A nanobody against a biotin/lipoyl attachment protein

The starting design is a nanobody that rests against a largely hydrophobic patch of its target, a biotin/lipoyl attachment protein. All structures and binding effects described here come from computation rather than measurement. Residues are numbered sequentially along each chain, not by an antibody scheme.

Target sequence: MTVSIQMAGNLWKVHVKAGDQIEKGQEVAILESMKMEIPIVADRSGIVKEVKKKEGDFVNEGDVLLELSNSTQ

Starting design: QVQLQESGGGLVQAGGSLRLSCAASGSISRVTVVGWYRQAPGKQRELVAVIFRGRTGYADSVKGRFTISRDNAKNTVYLQMDSLRPEDTAVYYCNAIILGDTVEKYWGQGTQVTVSS

Predicted structure:
């Protein structure tokens, strides 16, 4: 299960780390695109297994930001 | 559900202007990121303009020539394209990302813009 980037931009802030519980609707990061701050919002709940990108990275639409543990855990 | 319909594309000479419209079939009064993308033959789709909470942003390749705007009363986003160049030739798509308790993402079907030299 993953949380993915919705548009291209620079990853300005990441609010979560491996081991964190996140909730559906939670702002997990901030994308900077064309000089605007755009929230990245989780579309599912879960425990963060891995954060796949770092603050300062350029990211593209479809890139994985978060890998989550299986919801059946 | 929201459906997006682009219009206003066509054939225009270099130096000319077009105004694209992206009409939404449902309410987009929620927090919504609206972007115009374009895809030229053989190239990846690229974001050219974005509007969010009244702020606008542009790709360097179109800055000063393109203007994005939003008319909330009509649920419509516009792309005014001035000083068009042959390299602006592409299919133009609007995209809406609605940010709430869930993330909803919608694409239009696209409108062709062709700029002749």
């Amino acid at each position: 299960m993953t949380v993915s980037i919705q548009m291209a931009g620079n990853l300005w802030k990441v609010h979560v780390k491996a081991g964190d519980q996140i909730e559906k609707g939670q702002e997990v990061a901030i994308l900077e695109s064309m000089k605007m701050e755009i929230p990245i919002v989780a579309d599912r709940s879960g425990i963060v297994k891995e954060v796949k990108k770092k603050e300062g990275d350029f990211v593209n639409e479809g890139d994985v930001l978060l890998e989550l543990s299986n919801s059946t855990q | 559900q929201v459906q997006l319909q682009e219009s206003g594309g066509g054939l225009v000479q270099a130096g000319g202007s077009l105004r694209l419209s992206c009409a939404a079939s449902g309410s987009i009064s929620r927090v919504t990121v609206v972007g115009w993308y374009r895809q030229a033959p053989g190239k990846q789709r690229e974001l050219v303009a974005v509007i969010f909470r009244g702020r606008t942003g542009y790709a360097d390749s179109v800055k000063g020539r393109f203007t994005i705007s939003r008319d909330n009363a009509k649920n419509t986003v516009y792309l005014q394209m001035d000083s068009l160049r042959p390299e602006d030739t592409a299919v133009y798509y609007c995209n809406a990302i609605i940010l709430g308790d869930t993330v909803e993402k919608y694409w239009g079907q696209g409108t062709q813009v062709t700029v002749s030299s």

The binder's framework residue L47 and CDR2 residues V50, F52 and R55 gather around the target's M34, M36 and P39, while V33 in CDR1 meets target I38. In CDR3, I97 lies against the target's Q6 and M7, L99 against P39, and V103 against Q6 and V41. Binder K105 hydrogen-bonds to the backbone of target Q6 and forms a salt bridge with E61, while binder K63 sits near a like charge, target K35. Each trial changes the binder and is compared with the working design, initially this one.

The first trial is R55Y+T102D, and predicted affinity decreases sharply. R55 lay against target M36, and T102 grazed target K24. An aspartate might be expected to suit that lysine, but the variant has no reliable pose in which to check, and both changes are dropped.

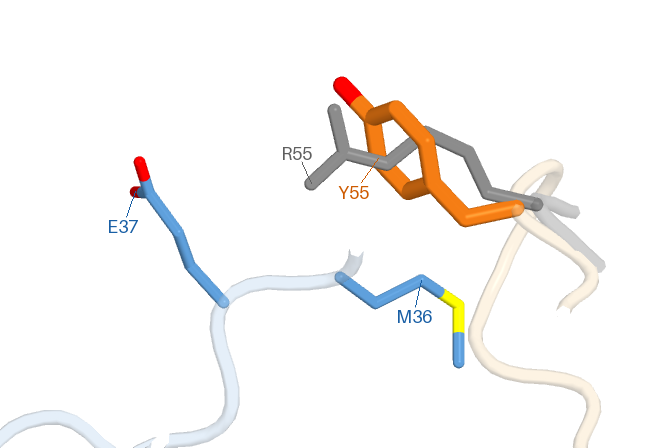
R55Y near target M36 and E37, overlaid on the earlier pose, with the old side chain gray, the new one orange and target residues blue. Throughout, dashed lines are the polar contacts of just the one model drawn; the discussion ignores those that don't recur across predictions.

V50S+L99W is predicted to be strongly deleterious. Serine gives up much of the nonpolar surface that V50 offered the target's M34 and M36, and tryptophan may be too large for the place of L99 against target P39. Either could be responsible, as the new contacts cannot be placed with confidence.

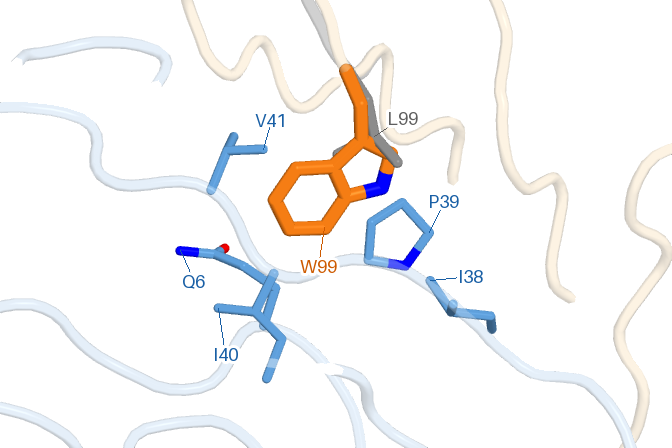
L99W with target Q6, I38, P39, I40 and V41.

With V50I+R55F+T102Q, the nanobody is predicted to bind much more weakly. Isoleucine and phenylalanine look like reasonable partners for the target methionines that V50 and R55 touched, yet no dependable pose emerges. Adding hydrophobic bulk is apparently no guarantee of fit.

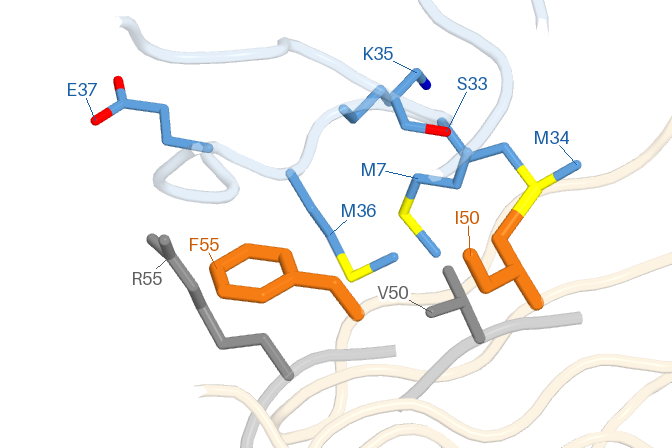
V50I and R55F with target M7 and S33 through E37.

For G57S+T102V, the predicted effect is strongly negative. The original residues only brushed the target, G57 at M34 and T102 at K24, so their contacts explain little, and the variant's pose is uncertain. Glycine may allow a backbone shape that CDR2 needs.

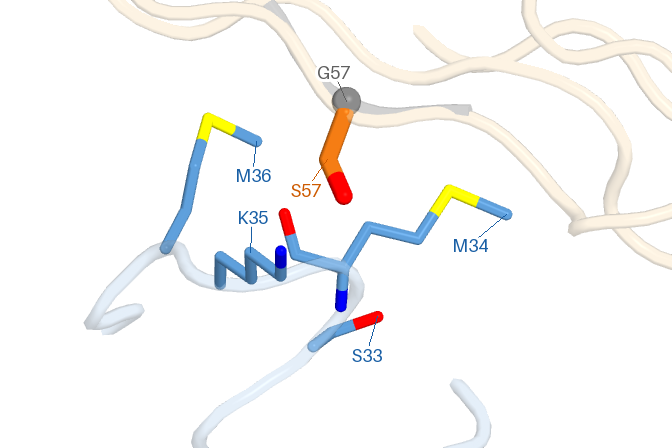
G57S near target S33, M34, K35 and M36, overlaid on the earlier pose.

The next trial, F52W+L99E, lowers predicted affinity. F52 covered the target's M36 and P39, and L99 also met P39. The variant cannot be positioned reliably, but a larger ring and a charge beside proline could each disturb this nonpolar contact.

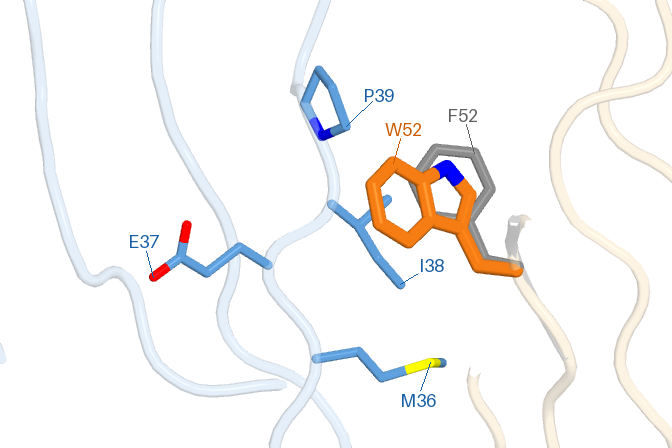
F52W near target M36, E37, I38 and P39, overlaid on the earlier pose.

G57Q+A59T is predicted to weaken binding greatly. Both original residues are small and lay at the fringe of target M34. Larger ones may crowd that edge, though there is no trustworthy pose to confirm it.

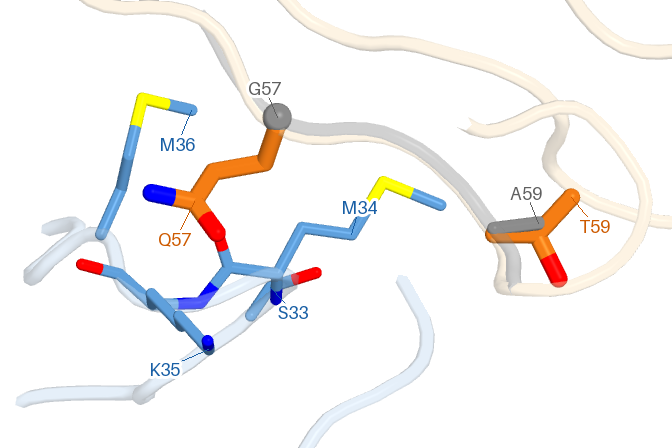
G57Q and A59T near target S33 through M36, overlaid on the earlier pose.

On making V33P+F52I+L99T, predicted affinity falls steeply. This disturbs the cover over the target's I38, M36 and P39 all at once, and the binding mode becomes uncertain. Proline may distort CDR1, while the other replacements offer less nonpolar surface.

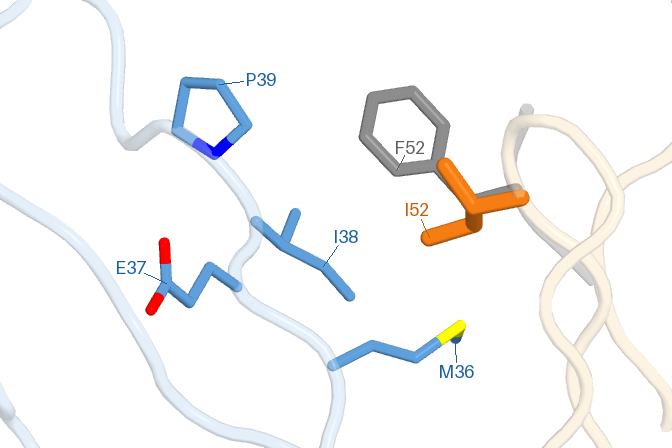
F52I near target M36, E37, I38 and P39, overlaid on the earlier pose.

L99I+T102I is predicted to be deleterious. L99 rested on target P39 and T102 skimmed K24, but the variant settles into no convincing pose. Isoleucine is as hydrophobic as leucine and branches closer to the backbone, so shape may matter at 99. The starting sequence remains the working design.

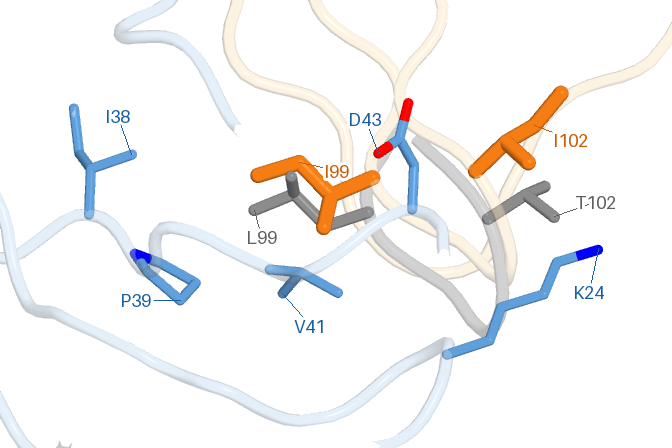
L99I and T102I with target K24, I38, P39, V41 and D43.

With T56S+I97L, predicted affinity increases. S56 stays at the margin of target M36, and L97 meets the target's Q6 and M7 as isoleucine did. Elsewhere, binder K105 now lies snugly against its salt-bridge partner, target E61. Leucine may let CDR3 seat better, although the two changes are not tested separately. Both enter the working design.

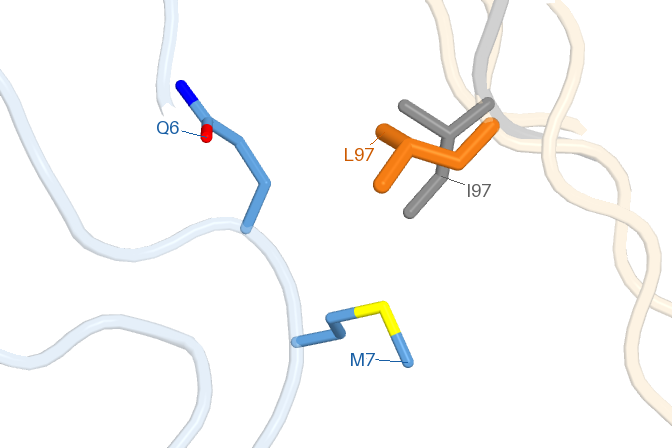
I97L with target Q6 and M7.

Y58S+T102S is predicted to be beneficial. Like the residues they replace, the serines only graze the target's M34 and K24, respectively, while binder R55 settles back against target M36. Smaller side chains at the rim may give their neighbours room to adjust. Both are carried forward.

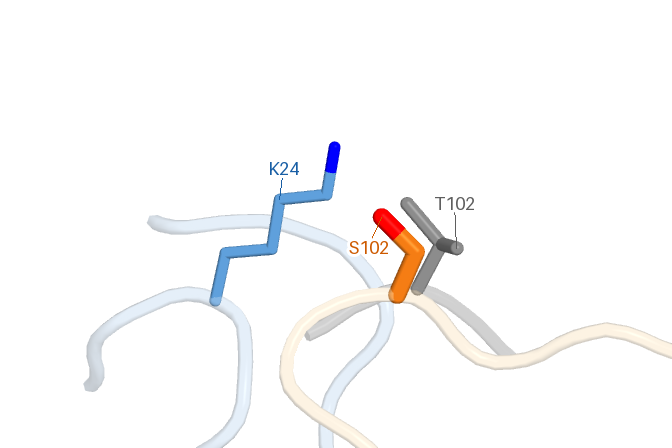
T102S beside target K24.

The predicted effect of V50N+G100N+V103A is strongly negative. N50 gains a hydrogen bond to target S33 and keeps M36, but loses M34. A103 retains target Q6 while giving up V41 and D43, and N100 skims V41 but no longer G25. Binder D101 also comes against target K24. The new contacts seem not to repay the lost nonpolar ones, and the changes are discarded.

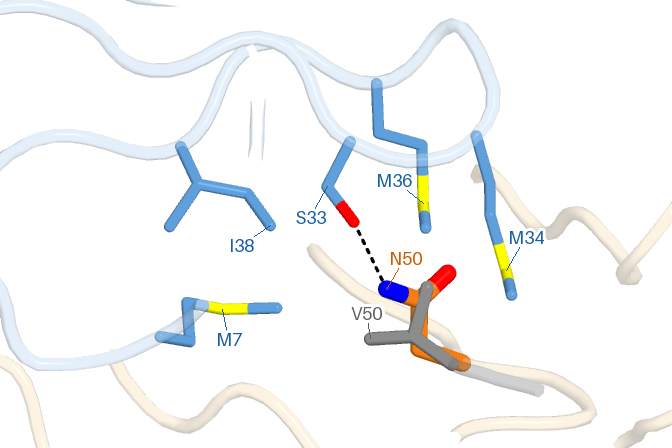
V50N with target M7, S33, M34, M36 and I38.

The V50T+R55F variant is predicted to bind far more weakly. F55 touches target M36, as arginine did. Threonine has nearly the shape of valine, with a hydroxyl in place of a methyl, yet T50 keeps M36 and loses target M34. The same loss occurred with asparagine, which suggests that this spot needs a nonpolar group, though R55F may share the blame.

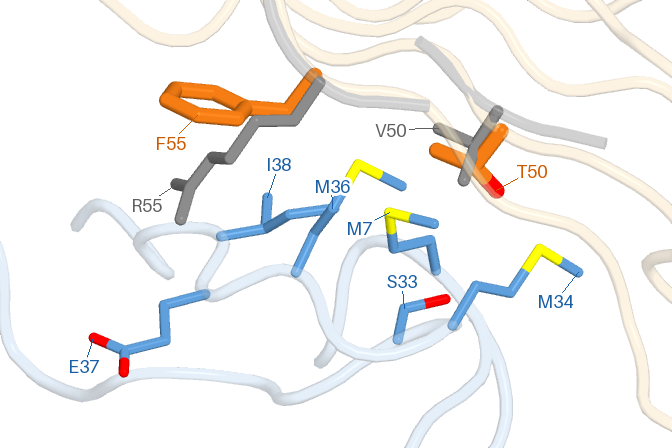
V50T and R55F with target M7, S33, M34, M36, E37 and I38.

V33M+G57L brings a large decrease in predicted affinity. In the working design, V33 fits against the target's M7 and I38, and G57 lies just beside M34 and M36. Both replacements may need more room than is available, but their contacts remain unresolved.

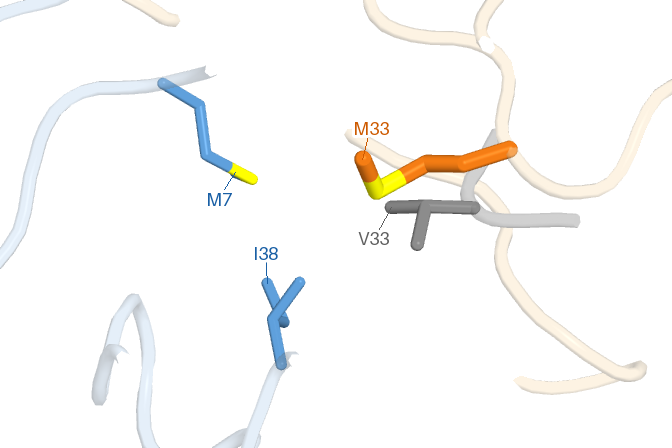
V33M with target M7 and I38.

For V31N+I51L+D101K, the predicted effect is positive. Position 31 has no consistent target contact before or after, and L51 remains marginal to target M36. K101 brushes the target's K24 and G25, as aspartate did, and extends toward A42 and D43, while binder V103 loses its hold on target V41. Attraction between lysine and D43 could help, but the contact is faint and does not clearly explain the result. All three join the working design.

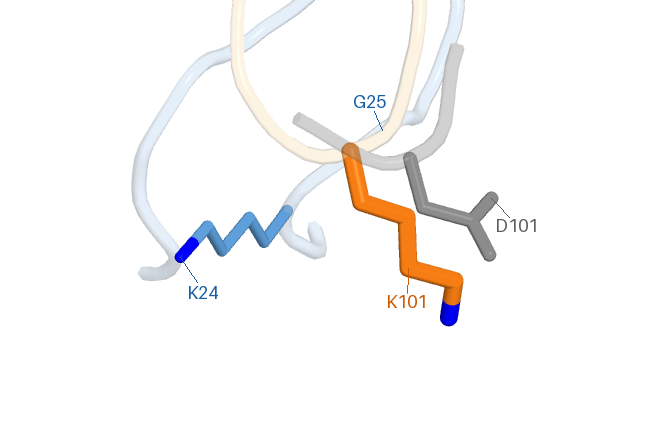
D101K with target K24 and G25.

S58T+L97I is predicted to reduce affinity. T58 still grazes target M34, and I97 still meets Q6 and M7, but binder F52 loses contact with target I38. Together with the earlier I97L trial, this hints that leucine seats the interface better, although neither comparison isolates it. S58 and L97 stay.

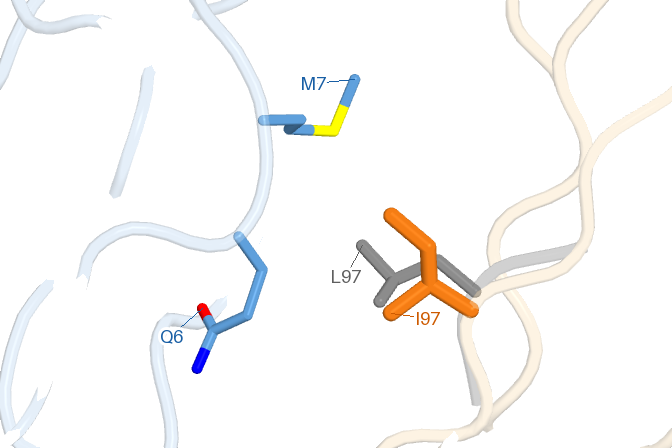
L97I with target Q6 and M7.

V33Y+L51F is predicted to be highly deleterious. Aromatic rings replace the compact valine against target I38 and a leucine that hardly reached M36. No well-defined pose results, and crowding at the interface or within the nanobody is a plausible cause.

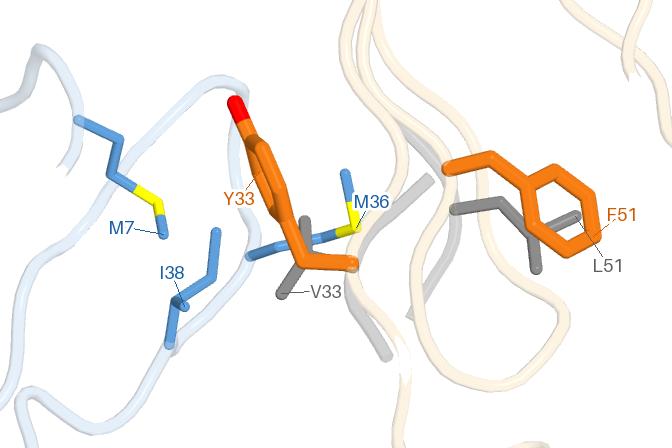
V33Y and L51F with target M7, M36 and I38.

With F52N+K101E, predicted affinity drops markedly. Asparagine removes the ring that covered the target's I38 and P39, and glutamate puts a negative charge where lysine approached target D43. Both could hurt, but the pose is too uncertain to tell, and neither is kept.

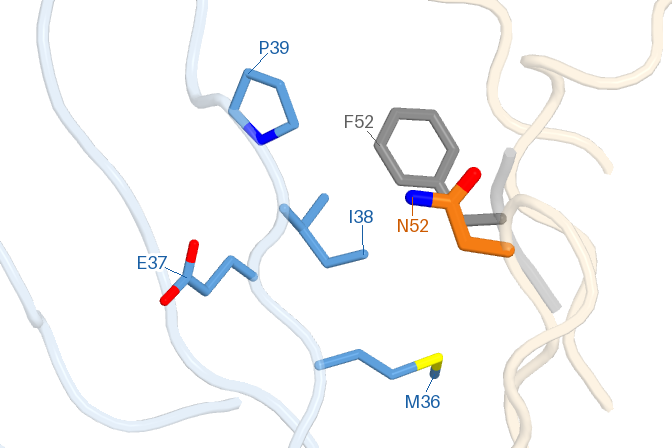
F52N with target M36, E37, I38 and P39.

The best design overall carries V31N+I51L+T56S+Y58S+I97L+D101K+T102S. It is predicted to bind much more tightly than the start, with a confidently modelled interface.

Final design: QVQLQESGGGLVQAGGSLRLSCAASGSISRNTVVGWYRQAPGKQRELVAVLFRGRSGSADSVKGRFTISRDNAKNTVYLQMDSLRPEDTAVYYCNALILGKSVEKYWGQGTQVTVSS

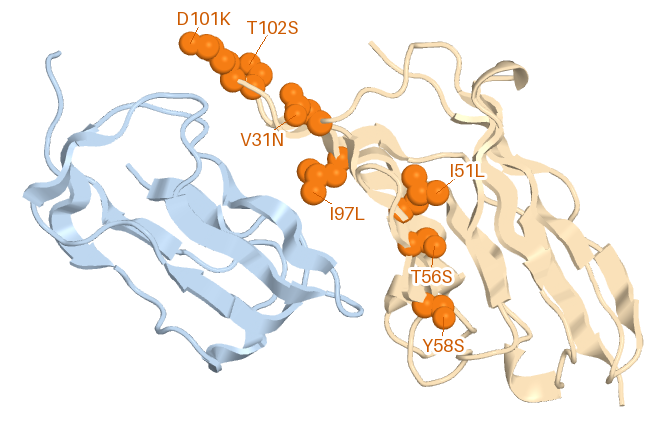
The final complex, with the target pale blue, the binder pale orange and side chains that differ from the start as orange spheres.

For this target, the predictions favor a closely fitted nonpolar core. The binder's L47 and V50 meet target M34, with V50 also reaching M36. A compact V33 and an aromatic F52 cover target I38, F52 and L99 share P39, and L99 extends to V41. Leucine appears to suit position 97 against the target's Q6 and M7, supported by V103 at Q6. K105 supplies the polar anchor, binding the backbone of target Q6 and the charge of E61. At the rim, the favored design has serines at 56, 58 and 102, glycine at 57 and lysine at 101.

The predictions discourage polar or charged replacements at 50, 52 and 99, extra bulk at 33, 50, 52, 57 and 99, and aromatic rings at 55. Because every trial combines changes, these preferences are inferred from patterns. Overall, the predicted gains come with keeping the core's chemistry while adjusting side-chain shape and the residues around its edge.